# Design review: a nanobody against Oceanotoga menaquinone-dependent protoporphyrinogen oxidase

Target sequence: MKSLIIYSSKKGTGEKIANYIKDSVDTEIQIEKIKKGLEINQNDYENIILISSVYAGTMNKEFIKFSENLLLNKNSEQKIYFLVVSGFEEKFQEFVENNIRNNLDKIDMIEYAGYCYDFNKMNFFEKFIIKKVAKVNESVENIRKDNIEKVIKKII

Starting nanobody: QVQLVESGGGLVQPGGSLRLSCAASGFTSSNHTTGWFRQDPGKEREFVAALFPSLDSKAYADSVKGRFTISRDNAKNTLYLQMNNPKPEDTAVYYCARQSSFSFSISADYYDYWGQGTQVTVSS

Predicted starting complex, target first:
């Protein structure tokens, strides 16, 4: 069984989750950060895990394009899992519905992965904004490992 | 108490139609992912269709897409499965189910409340 993780995040939470999944299984996992022109032969993978951060209700444009193409070309042997990184646990499914407009019904599982604010990876202006908007004064990690384990159980 | 009660099952001819209903009580169905599964004797429950809670997006198994339609009547707190052009392979016990959170899954393991099931038989 071969698995692919595609992630999008500005501040490393997606990468952190991807590595957590890889370290939790013995199966082969390839991890890729979304970028323009990313070339993947999706037919090489039976399990595909999409990890997206949501900023102001919006996902990365290249991640959306990649995900919709992946869903369009999904074959019957593939399972596709979607993990959402957001500070708004009660809205994550709405964010997916608003950003993935085509073939949403081909996703096998959509789950909330939590969030992380790592001030060591932010400049002064980014820290200022997060402290004011999110009402936090220090780095915070609230990754929902219990929810991520639901995906891990499917790819073992 | 959360309850889901299916009705509307029975015998249907190929090419006909049948509508299943799922009366929900003890919760507001528009606040949860809700859906339909079916089960052949000796097999595990198979995903059929689901409604997402926030924007009423719909998910369908490939085997029923274009033939079955899931819907909800919020005033009656009732979920429906319209089965158009049923085939003999659609013969099964149909279950209405609810997820315990805002997540979505096609796996039966993540649904915490289930109805009793209603038999649908499509004549060959």
């Amino acid at each position: 069984m071969k698995s692919l993780i595609i992630y999008s995040s500005k501040k490393g939470t997606g990468e952190k989750i991807a590595n957590y999944i890889k370290d939790s299984v013995d199966t082969e996992i390839q991890i890729e950060k979304i970028k323009k022109g990313l070339e993947i032969n999706q037919n090489d993978y039976e399990n595909i895990i999409l990890i997206s951060s949501v900023y102001a209700g919006t996902m990365n444009k290249e991640f959306i394009k990649f995900s919709e193409n992946l869903l369009l070309n999904k074959n019957s042997e593939q399972k596709i899992y979607f993990l959402v990184v957001s500070g708004f646990e009660e809205k994550f499914q709405e964010f997916v519905e608003n950003n993935i407009r085509n073939n949403l019904d081909k996703i096998d599982m959509i789950e909330y992965a939590g969030y992380c604010y790592d001030f060591n990876k932010m400049n002064f202006f980014e820290k200022f904004i997060i402290k004011k908007v999110a009402k936090v004064n220090e780095s915070v990690e609230n990754i929902r490992k219990d929810n991520i384990e639901k995906v891990i159980k499917k790819i073992i | 108490q959360v309850q889901l009660v299916e009705s509307g099952g029975g015998l249907v001819q190929p090419g006909g139609s049948l509508r299943l209903s799922c009366a929900a009580s003890g919760f507001t169905s528009s606040n949860h992912t809700t859906g339909w599964f079916r089960q052949d004797p000796g097999k595990e429950r198979e995903f059929v269709a689901a409604l997402f809670p926030s924007l009423d997006s719909k998910a369908y198994a490939d085997s029923v897409k274009g033939r079955f339609t899931i819907s909800r009547d919020n005033a009656k707190n009732t979920l429906y499965l319209q089965m158009n052009n049923p085939k003999p392979e659609d013969t099964a016990v149909y279950y209405c189910a609810r997820q315990s959170s805002f997540s979505f899954s096609i796996s039966a393991d993540y649904y915490d409340y289930w109805g009793q099931g209603t038999q649908v038989t499509v004549s060959s």

The site on this oxidase centres on a strand, target Met109 to Glu111, and the acidic loop before it, which carries target Asp105 and Asp108. Nearby helices contribute target Phe92, Gln93, Glu97, Leu104, Lys150 and Lys154. The starting nanobody runs CDR3 along the strand and rests CDR2 around target Gln93 and Glu97.

Every structure and every verdict on binding here comes from prediction, not measurement. Numbering is sequential along each chain and follows no antibody scheme. Target residues are labelled as such; all others are the binder's. Each mutant is made from, and compared with, the best design so far, called the reference.

## 1. Lys58Leu, Ile106Phe, Tyr110Gly

In CDR2, Lys58 grazes target Asp105. In CDR3, Ile106 pairs its backbone with target Asp108, and Tyr110 lies against target Met109 and Lys150. The mutant ranks far worse and has no reliable pose. Losing the tyrosine ring plausibly costs packing, although the other edits may contribute.

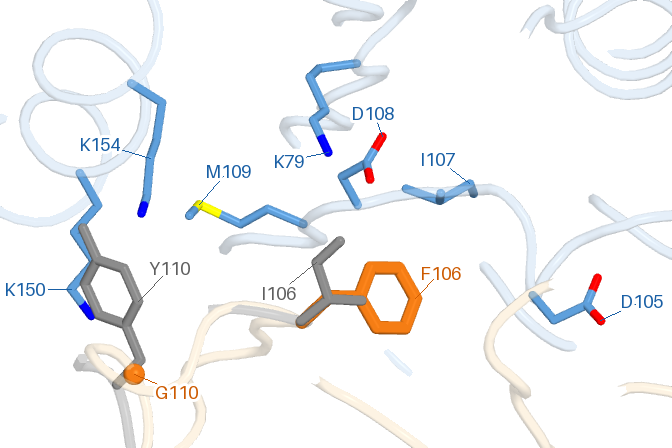
Ile106Phe and Tyr110Gly overlaid on the reference pose, with old side chains gray, new ones orange, and target residues including Asp108, Met109 and Lys150 blue. The close-ups each come from a single predicted structure, whose polar contacts are dashed; a bond that most other predictions lack is treated as absent in the text.

## 2. Ser103Gly, Phe104Tyr

In CDR3, Ser103 touches target Glu111, while Phe104 meets target Ile110 through packing and a backbone hydrogen bond. The ranking is about the same, so the reference stays. Gly103 brushes target Phe92, Gln93 and Ile110. Tyr104 preserves the phenylalanine's contacts, probably because it keeps the aromatic ring.

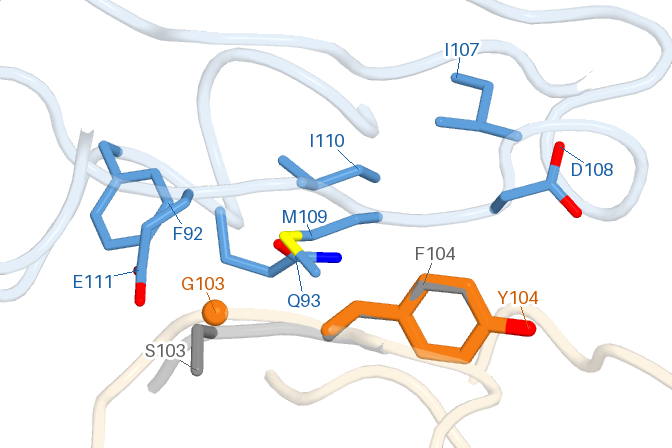
Ser103Gly and Phe104Tyr beside target Phe92, Ile110 and Glu111.

## 3. Phe102Arg, Phe104Val, Tyr110Asn

These CDR3 rings span the site: Phe102 on target Glu90 and Phe92, Phe104 on target Ile110, and Tyr110 on target Met109 and Lys150. Replacing them ranks far worse, with no dependable placement. Stripping so much aromatic surface at once is a likely cause.

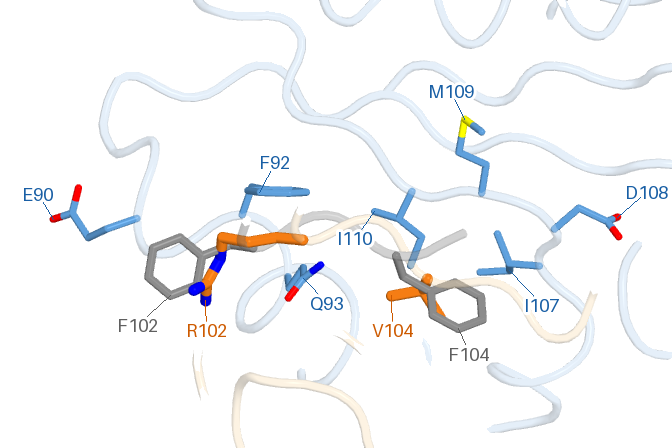
Phe102Arg and Phe104Val near target Glu90, Phe92 and Ile110.

## 4. Phe104Tyr, Ile106Arg

Phe104 and Ile106 pair their backbones with target Ile110 and Asp108, respectively. This mutant ranks better and becomes the reference. Both pairings survive, and Arg106 adds a hydrogen bond to the backbone of target Asp105. A positive side chain should suit this acidic loop, which makes arginine the likelier contributor, though neither edit is tested alone.

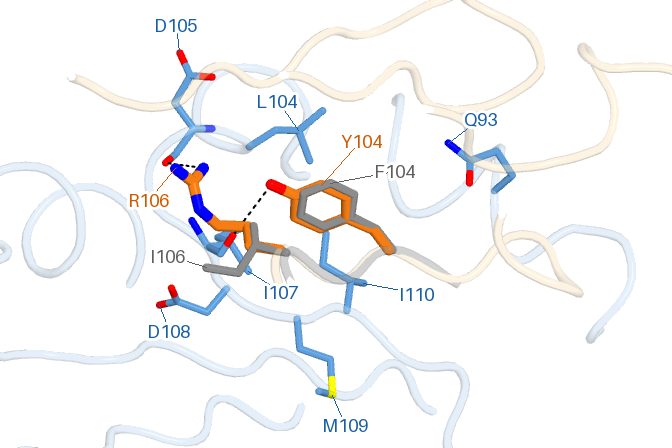
Phe104Tyr and Ile106Arg alongside target Asp105, Asp108 and Ile110.

## 5. Thr33Ser, Leu55Ile, Arg106Ile

Thr33 in CDR1 has no lasting target contact, Leu55 in CDR2 leans on target Glu97, and Arg106 bonds to target Asp105 and Asp108. The result ranks far worse and cannot be placed confidently. Losing arginine may matter, but the starting design holds a pose with Ile106, so that explanation is incomplete.

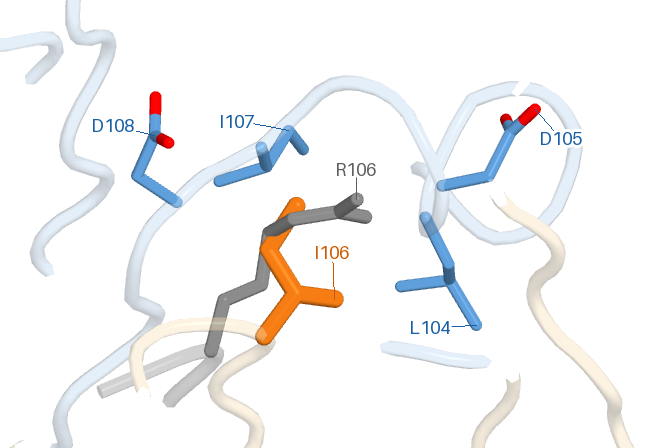
Arg106Ile beside target Asp105 and Asp108.

## 6. Ser101Tyr, Asp109Glu

In CDR3, Ser101 has no consistent partner and Asp109 only just reaches target Lys154. The pair ranks worse. Glu109 forms a salt bridge with that lysine, while Tyr101 skims target Glu89, Glu90 and Phe92. The ring may add bulk without useful packing, but the contacts do not clearly explain the drop.

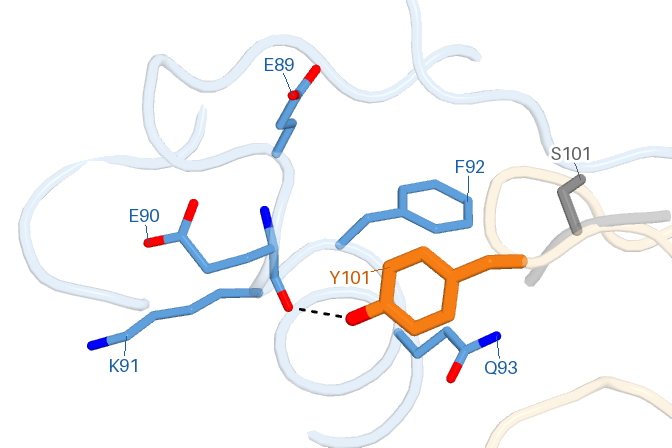
Ser101Tyr near target Glu89, Glu90 and Phe92.

## 7. Phe52Leu, Tyr104Ser, Ser105Tyr

Phe52 in CDR2 sits among target Gln93, Glu97, Leu104 and Ile110. Tyr104 pairs with target Ile110, and Ser105 touches target Met109. This combination ranks far worse, leaving the pose uncertain. Removing two rings while adding one beside the strand could leave gaps in one place and crowding in another.

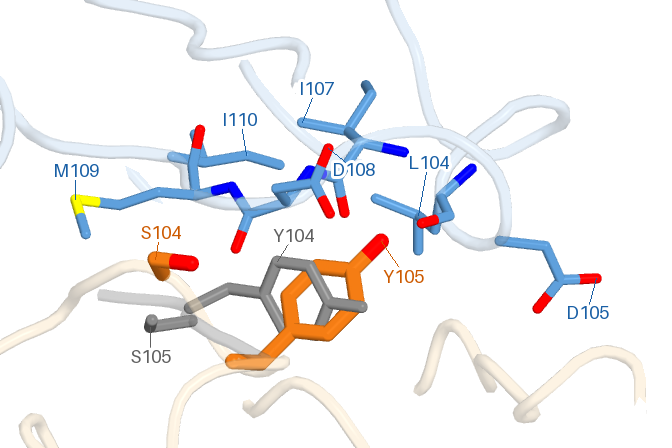
Tyr104Ser and Ser105Tyr overlaid on the reference pose by target Leu104, Met109 and Ile110.

## 8. Ser57Ala, Ser103Phe, Asp109Phe

Ser57 in CDR2 hydrogen-bonds to target Glu97, Ser103 now does the same with target Glu111, and Asp109 grazes target Lys154. The mutant ranks far worse, and no clear pose emerges. All three replacements are nonpolar, which probably suits these charged partners poorly.

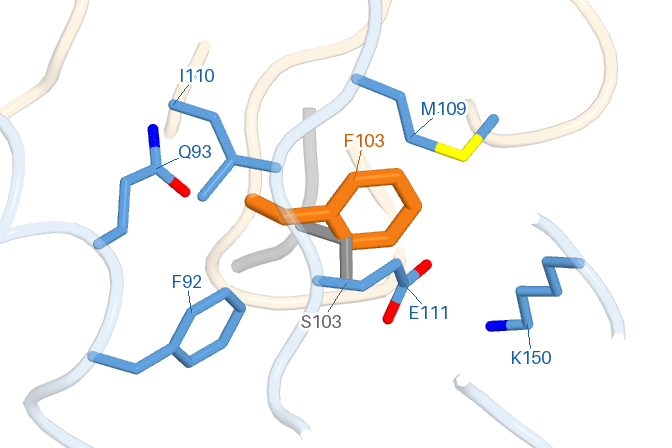
Ser103Phe near target Phe92, Ile110 and Glu111.

## 9. Leu55Ile, Arg106Ile

Leu55 rests on target Glu97, and Arg106 engages the backbones of target Asp105 and Asp108. Changing both ranks far worse, again without a reliable pose. Thr33Ser is therefore not needed for the drop seen in mutant 5, although this comparison cannot separate the other two edits.

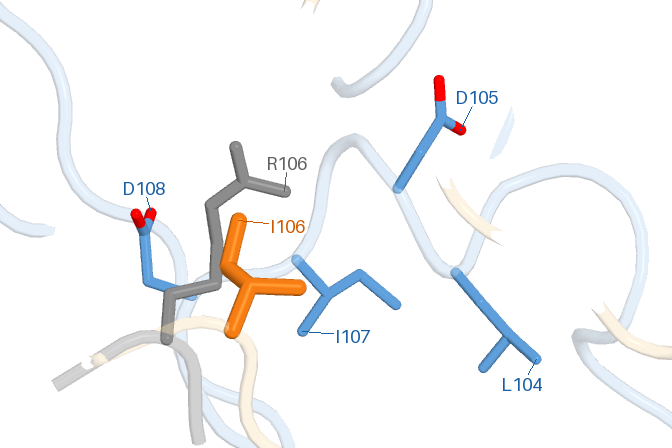
Arg106Ile along target Leu104, Asp105, Ile107 and Asp108.

## 10. Lys58His, Arg106Glu, Tyr110Lys

Lys58 brushes target Asp105, and Arg106 bonds to the same loop. Tyr110 covers target Met109, Lys150 and Lys154 and hydrogen-bonds to the backbone of target Lys150. These edits rank far worse, with placement unresolved. Repulsion is a reasonable inference, since glutamate would face aspartates and lysine would face lysines.

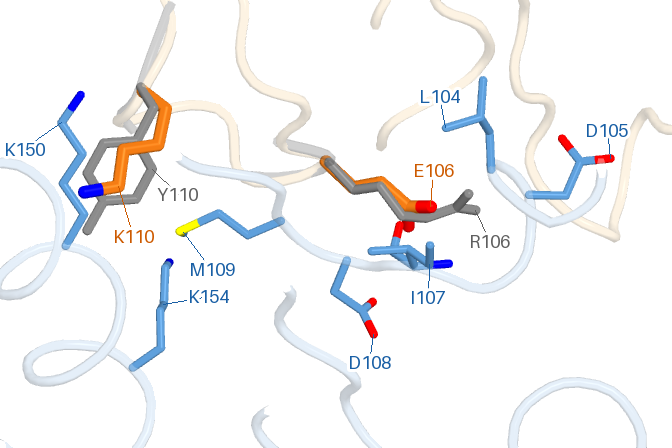
Arg106Glu and Tyr110Lys overlaid on the reference pose by target Asp105, Asp108, Lys150 and Lys154.

## 11. Ser107Lys, Tyr110Glu

Ser107 in CDR3 hydrogen-bonds to target Lys154, next to where Tyr110 meets target Met109 and Lys150. The design ranks far worse and lacks a trustworthy pose. Lys107 may repel the target's lysines, while glutamate, despite its complementary charge, probably cannot replace the ring's packing.

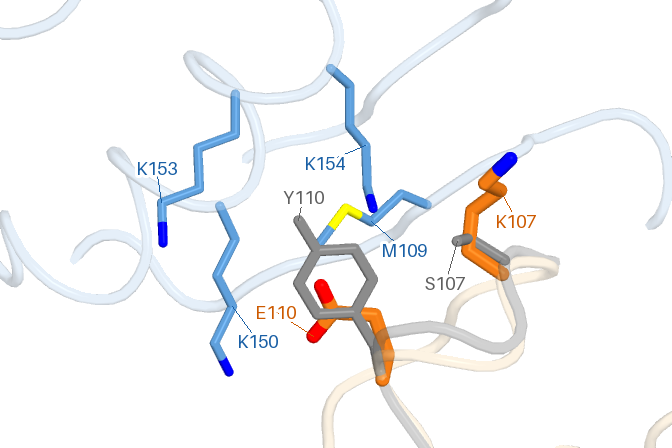
Ser107Lys and Tyr110Glu near target Met109, Lys150 and Lys154.

## 12. Leu55Trp, Tyr104Lys, Tyr110Trp

Leu55 contacts target Glu97, Tyr104 lies on target Ile110, and Tyr110 fits against target Met109, Lys150 and Lys154. Together the edits rank far worse, and the model settles on no convincing arrangement. Lysine may suit the nonpolar contact poorly, and either tryptophan could be too large.

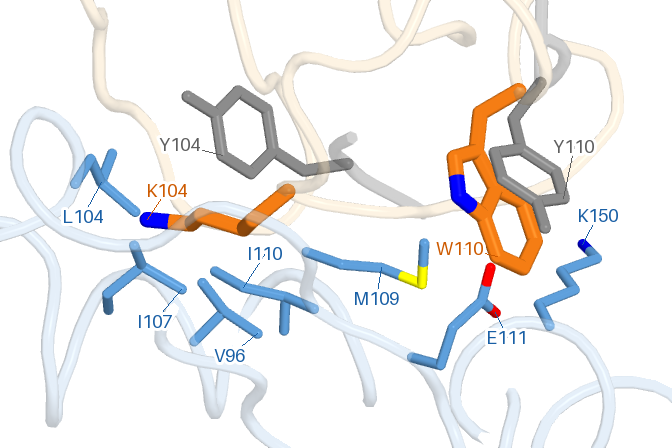
Tyr104Lys and Tyr110Trp overlaid on the reference pose by target Met109, Ile110 and Lys150.

## 13. Leu55Ile, Phe102Glu, Ser103Gly

Leu55 touches target Glu97, Phe102 rests against target Phe92, and Ser103 hydrogen-bonds to target Glu111. The mutant ranks far better, and all three edits pass into the new reference.

Ile55 has no steady contact, and Gly103 only skims target Phe92, Ile110 and Glu111. Glu102 still lies on target Phe92, despite the like charge of nearby target Glu89. The gains appear elsewhere: Ser54 packs against and hydrogen-bonds to target Glu97, and Ser101 bonds to target Glu111. Meanwhile, Phe52 gives up target Glu97 and Ile110.

The loops seem to resettle, perhaps helped by glycine's flexibility, but no single edit can be credited. Because Ile55 is tolerated here, arginine loss becomes the likelier problem in mutants 5 and 9, although the backgrounds differ.

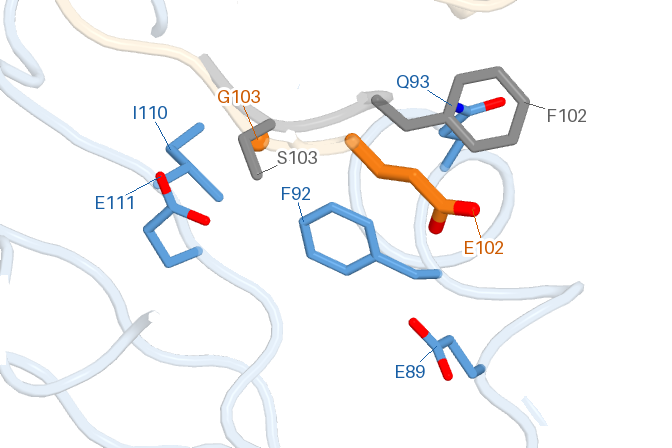
Phe102Glu and Ser103Gly beside target Glu89, Phe92 and Glu111.

## 14. Ser101Tyr, Ser107Glu, Asp109Glu

Ser101 now hydrogen-bonds to target Glu111 and Lys150. Target Lys154 has a hydrogen bond with Ser107 and a salt bridge with Asp109. This set ranks far worse, even though both glutamates bridge to that lysine and Tyr101 bonds to target Glu111. Elsewhere, Tyr104 loses its packing against target Leu104 and its bonds to the backbones of target Leu104 and Ile107. The larger side chains may shift CDR3 out of its seat.

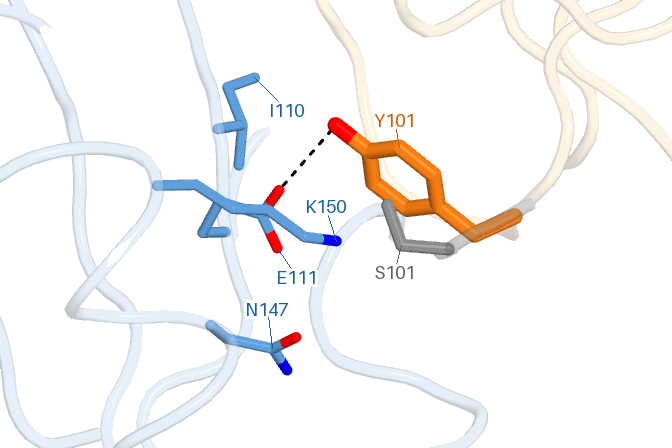
Ser101Tyr near target Glu111, Asn147 and Lys150.

## 15. Ser57Phe, Lys58Met, Arg106Ser

Ser57 lightly touches target Arg101 and Leu104, Lys58 grazes target Leu104 and Asp105, and Arg106 holds target Asp105 and Asp108. The mutant ranks far worse, with no credible pose. Serine lacks arginine's reach and charge, and phenylalanine may crowd the CDR2 edge.

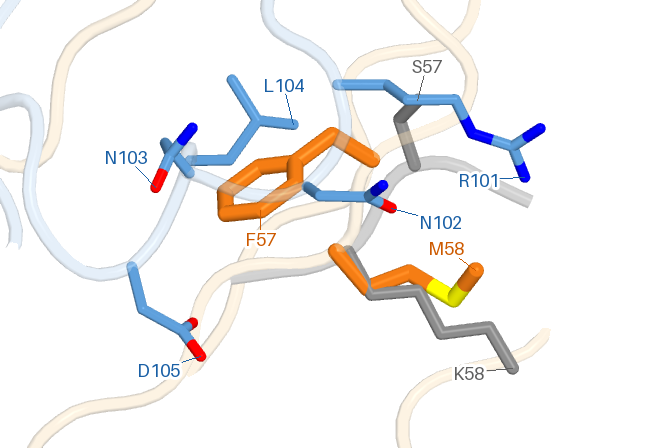
Ser57Phe and Lys58Met overlaid on the reference pose by target Arg101, Leu104 and Asp105.

## 16. Phe52Ile, Ser57Val

Phe52 nestles against target Gln93, Val96 and Leu104, while Ser57 borders target Arg101 and Leu104. This CDR2 pair ranks far worse and leaves placement in doubt. Both new side chains branch close to the backbone, which might distort the loop or crowd the target.

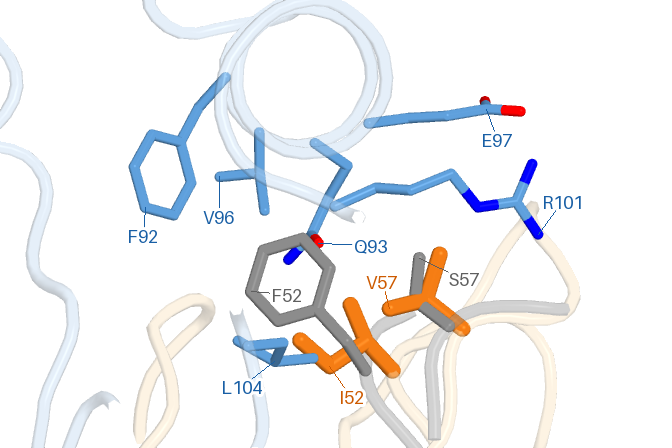
Phe52Ile and Ser57Val near target Gln93, Val96, Arg101 and Leu104.

## 17. Ser107Gly, Asp109Ser, Tyr110Phe

Ser107 and Asp109 both engage target Lys154, and Tyr110 bonds to the backbone of target Lys150. Editing all three ranks far worse, without a dependable pose. A ring remains at position 110, so the lost polar contacts are the likely cost.

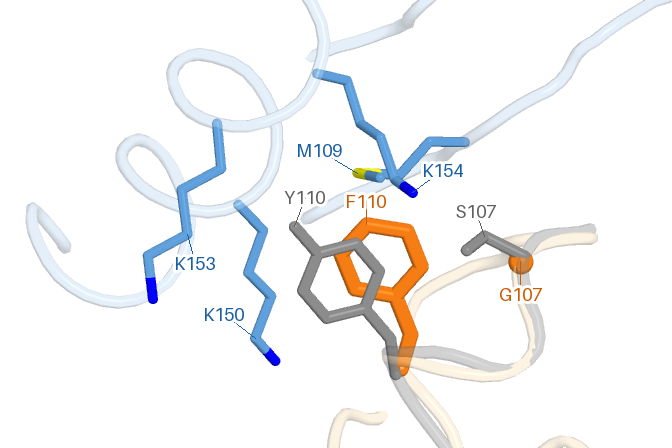
Ser107Gly and Tyr110Phe overlaid on the reference pose by target Met109, Lys150 and Lys154.

## 18. Phe52Leu, Asp109Glu

Phe52 contacts target Gln93, Val96 and Leu104, and Asp109 forms a salt bridge with target Lys154. The mutant ranks about level with the reference and is not carried forward. Leu52 retains only target Leu104, Glu109 preserves the bridge, and the Glu102 backbone gains a hydrogen bond to target Gln93. That bond may offset the reduced packing.

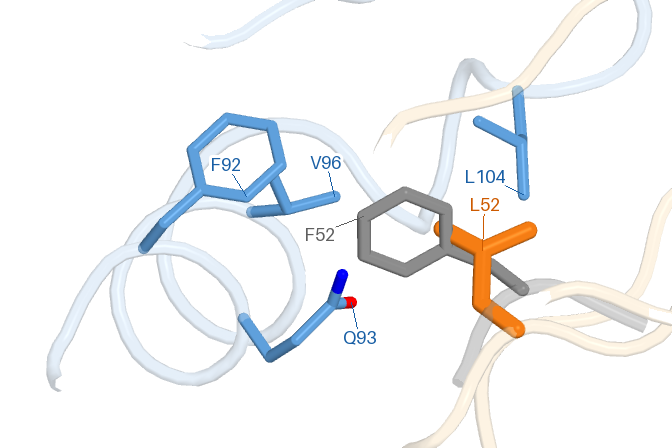
Phe52Leu beside target Gln93, Val96 and Leu104.

## The resulting design and what the target favors

Mutant 13 is the best overall. It carries Leu55Ile, Phe102Glu, Ser103Gly, Phe104Tyr and Ile106Arg and ranks far better than the start, with a moderately confident predicted interface.

Final sequence: QVQLVESGGGLVQPGGSLRLSCAASGFTSSNHTTGWFRQDPGKEREFVAALFPSIDSKAYADSVKGRFTISRDNAKNTLYLQMNNPKPEDTAVYYCARQSSEGYSRSADYYDYWGQGTQVTVSS

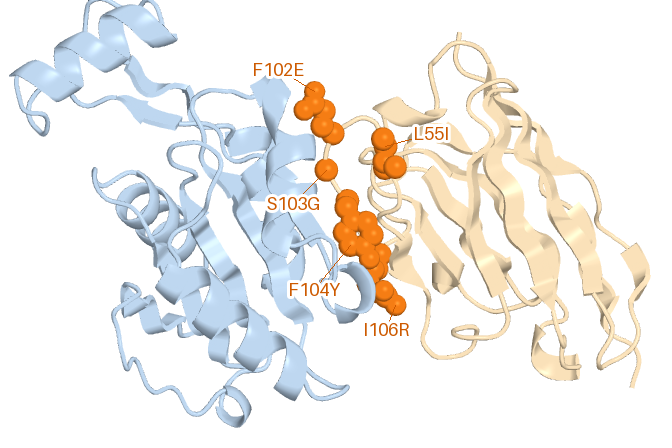
The whole final complex, with the target pale blue, the binder pale orange and side chains that differ from the start as orange spheres.

The predictions favor a CDR3 whose backbone pairs with target Asp108 and Ile110. Tyrosine suits position 104, packing against target Leu104, Met109 and Ile110 while bonding to nearby backbone. Arginine at 106 complements the acidic loop. Around target Lys150 and Lys154, the preferred set is Ser107, an acidic residue at 109, and Tyr110. Small residues at 101 and 103 accompany Glu102 in the best design.

In CDR2, the models favor phenylalanine at 52, with leucine tolerated alongside Asp109Glu, and serines at 54 and 57. Framework Lys65 keeps a salt bridge to target Asp105, though neither it nor Ser54 is tested by an edit.

Because every mutant combines edits, these preferences are inferences. The predictions argue against replacing Tyr110 or Arg106, removing the ring at 104, adding bulk at 57, 101, 103 or 107, and placing positive charge beside the target's lysines.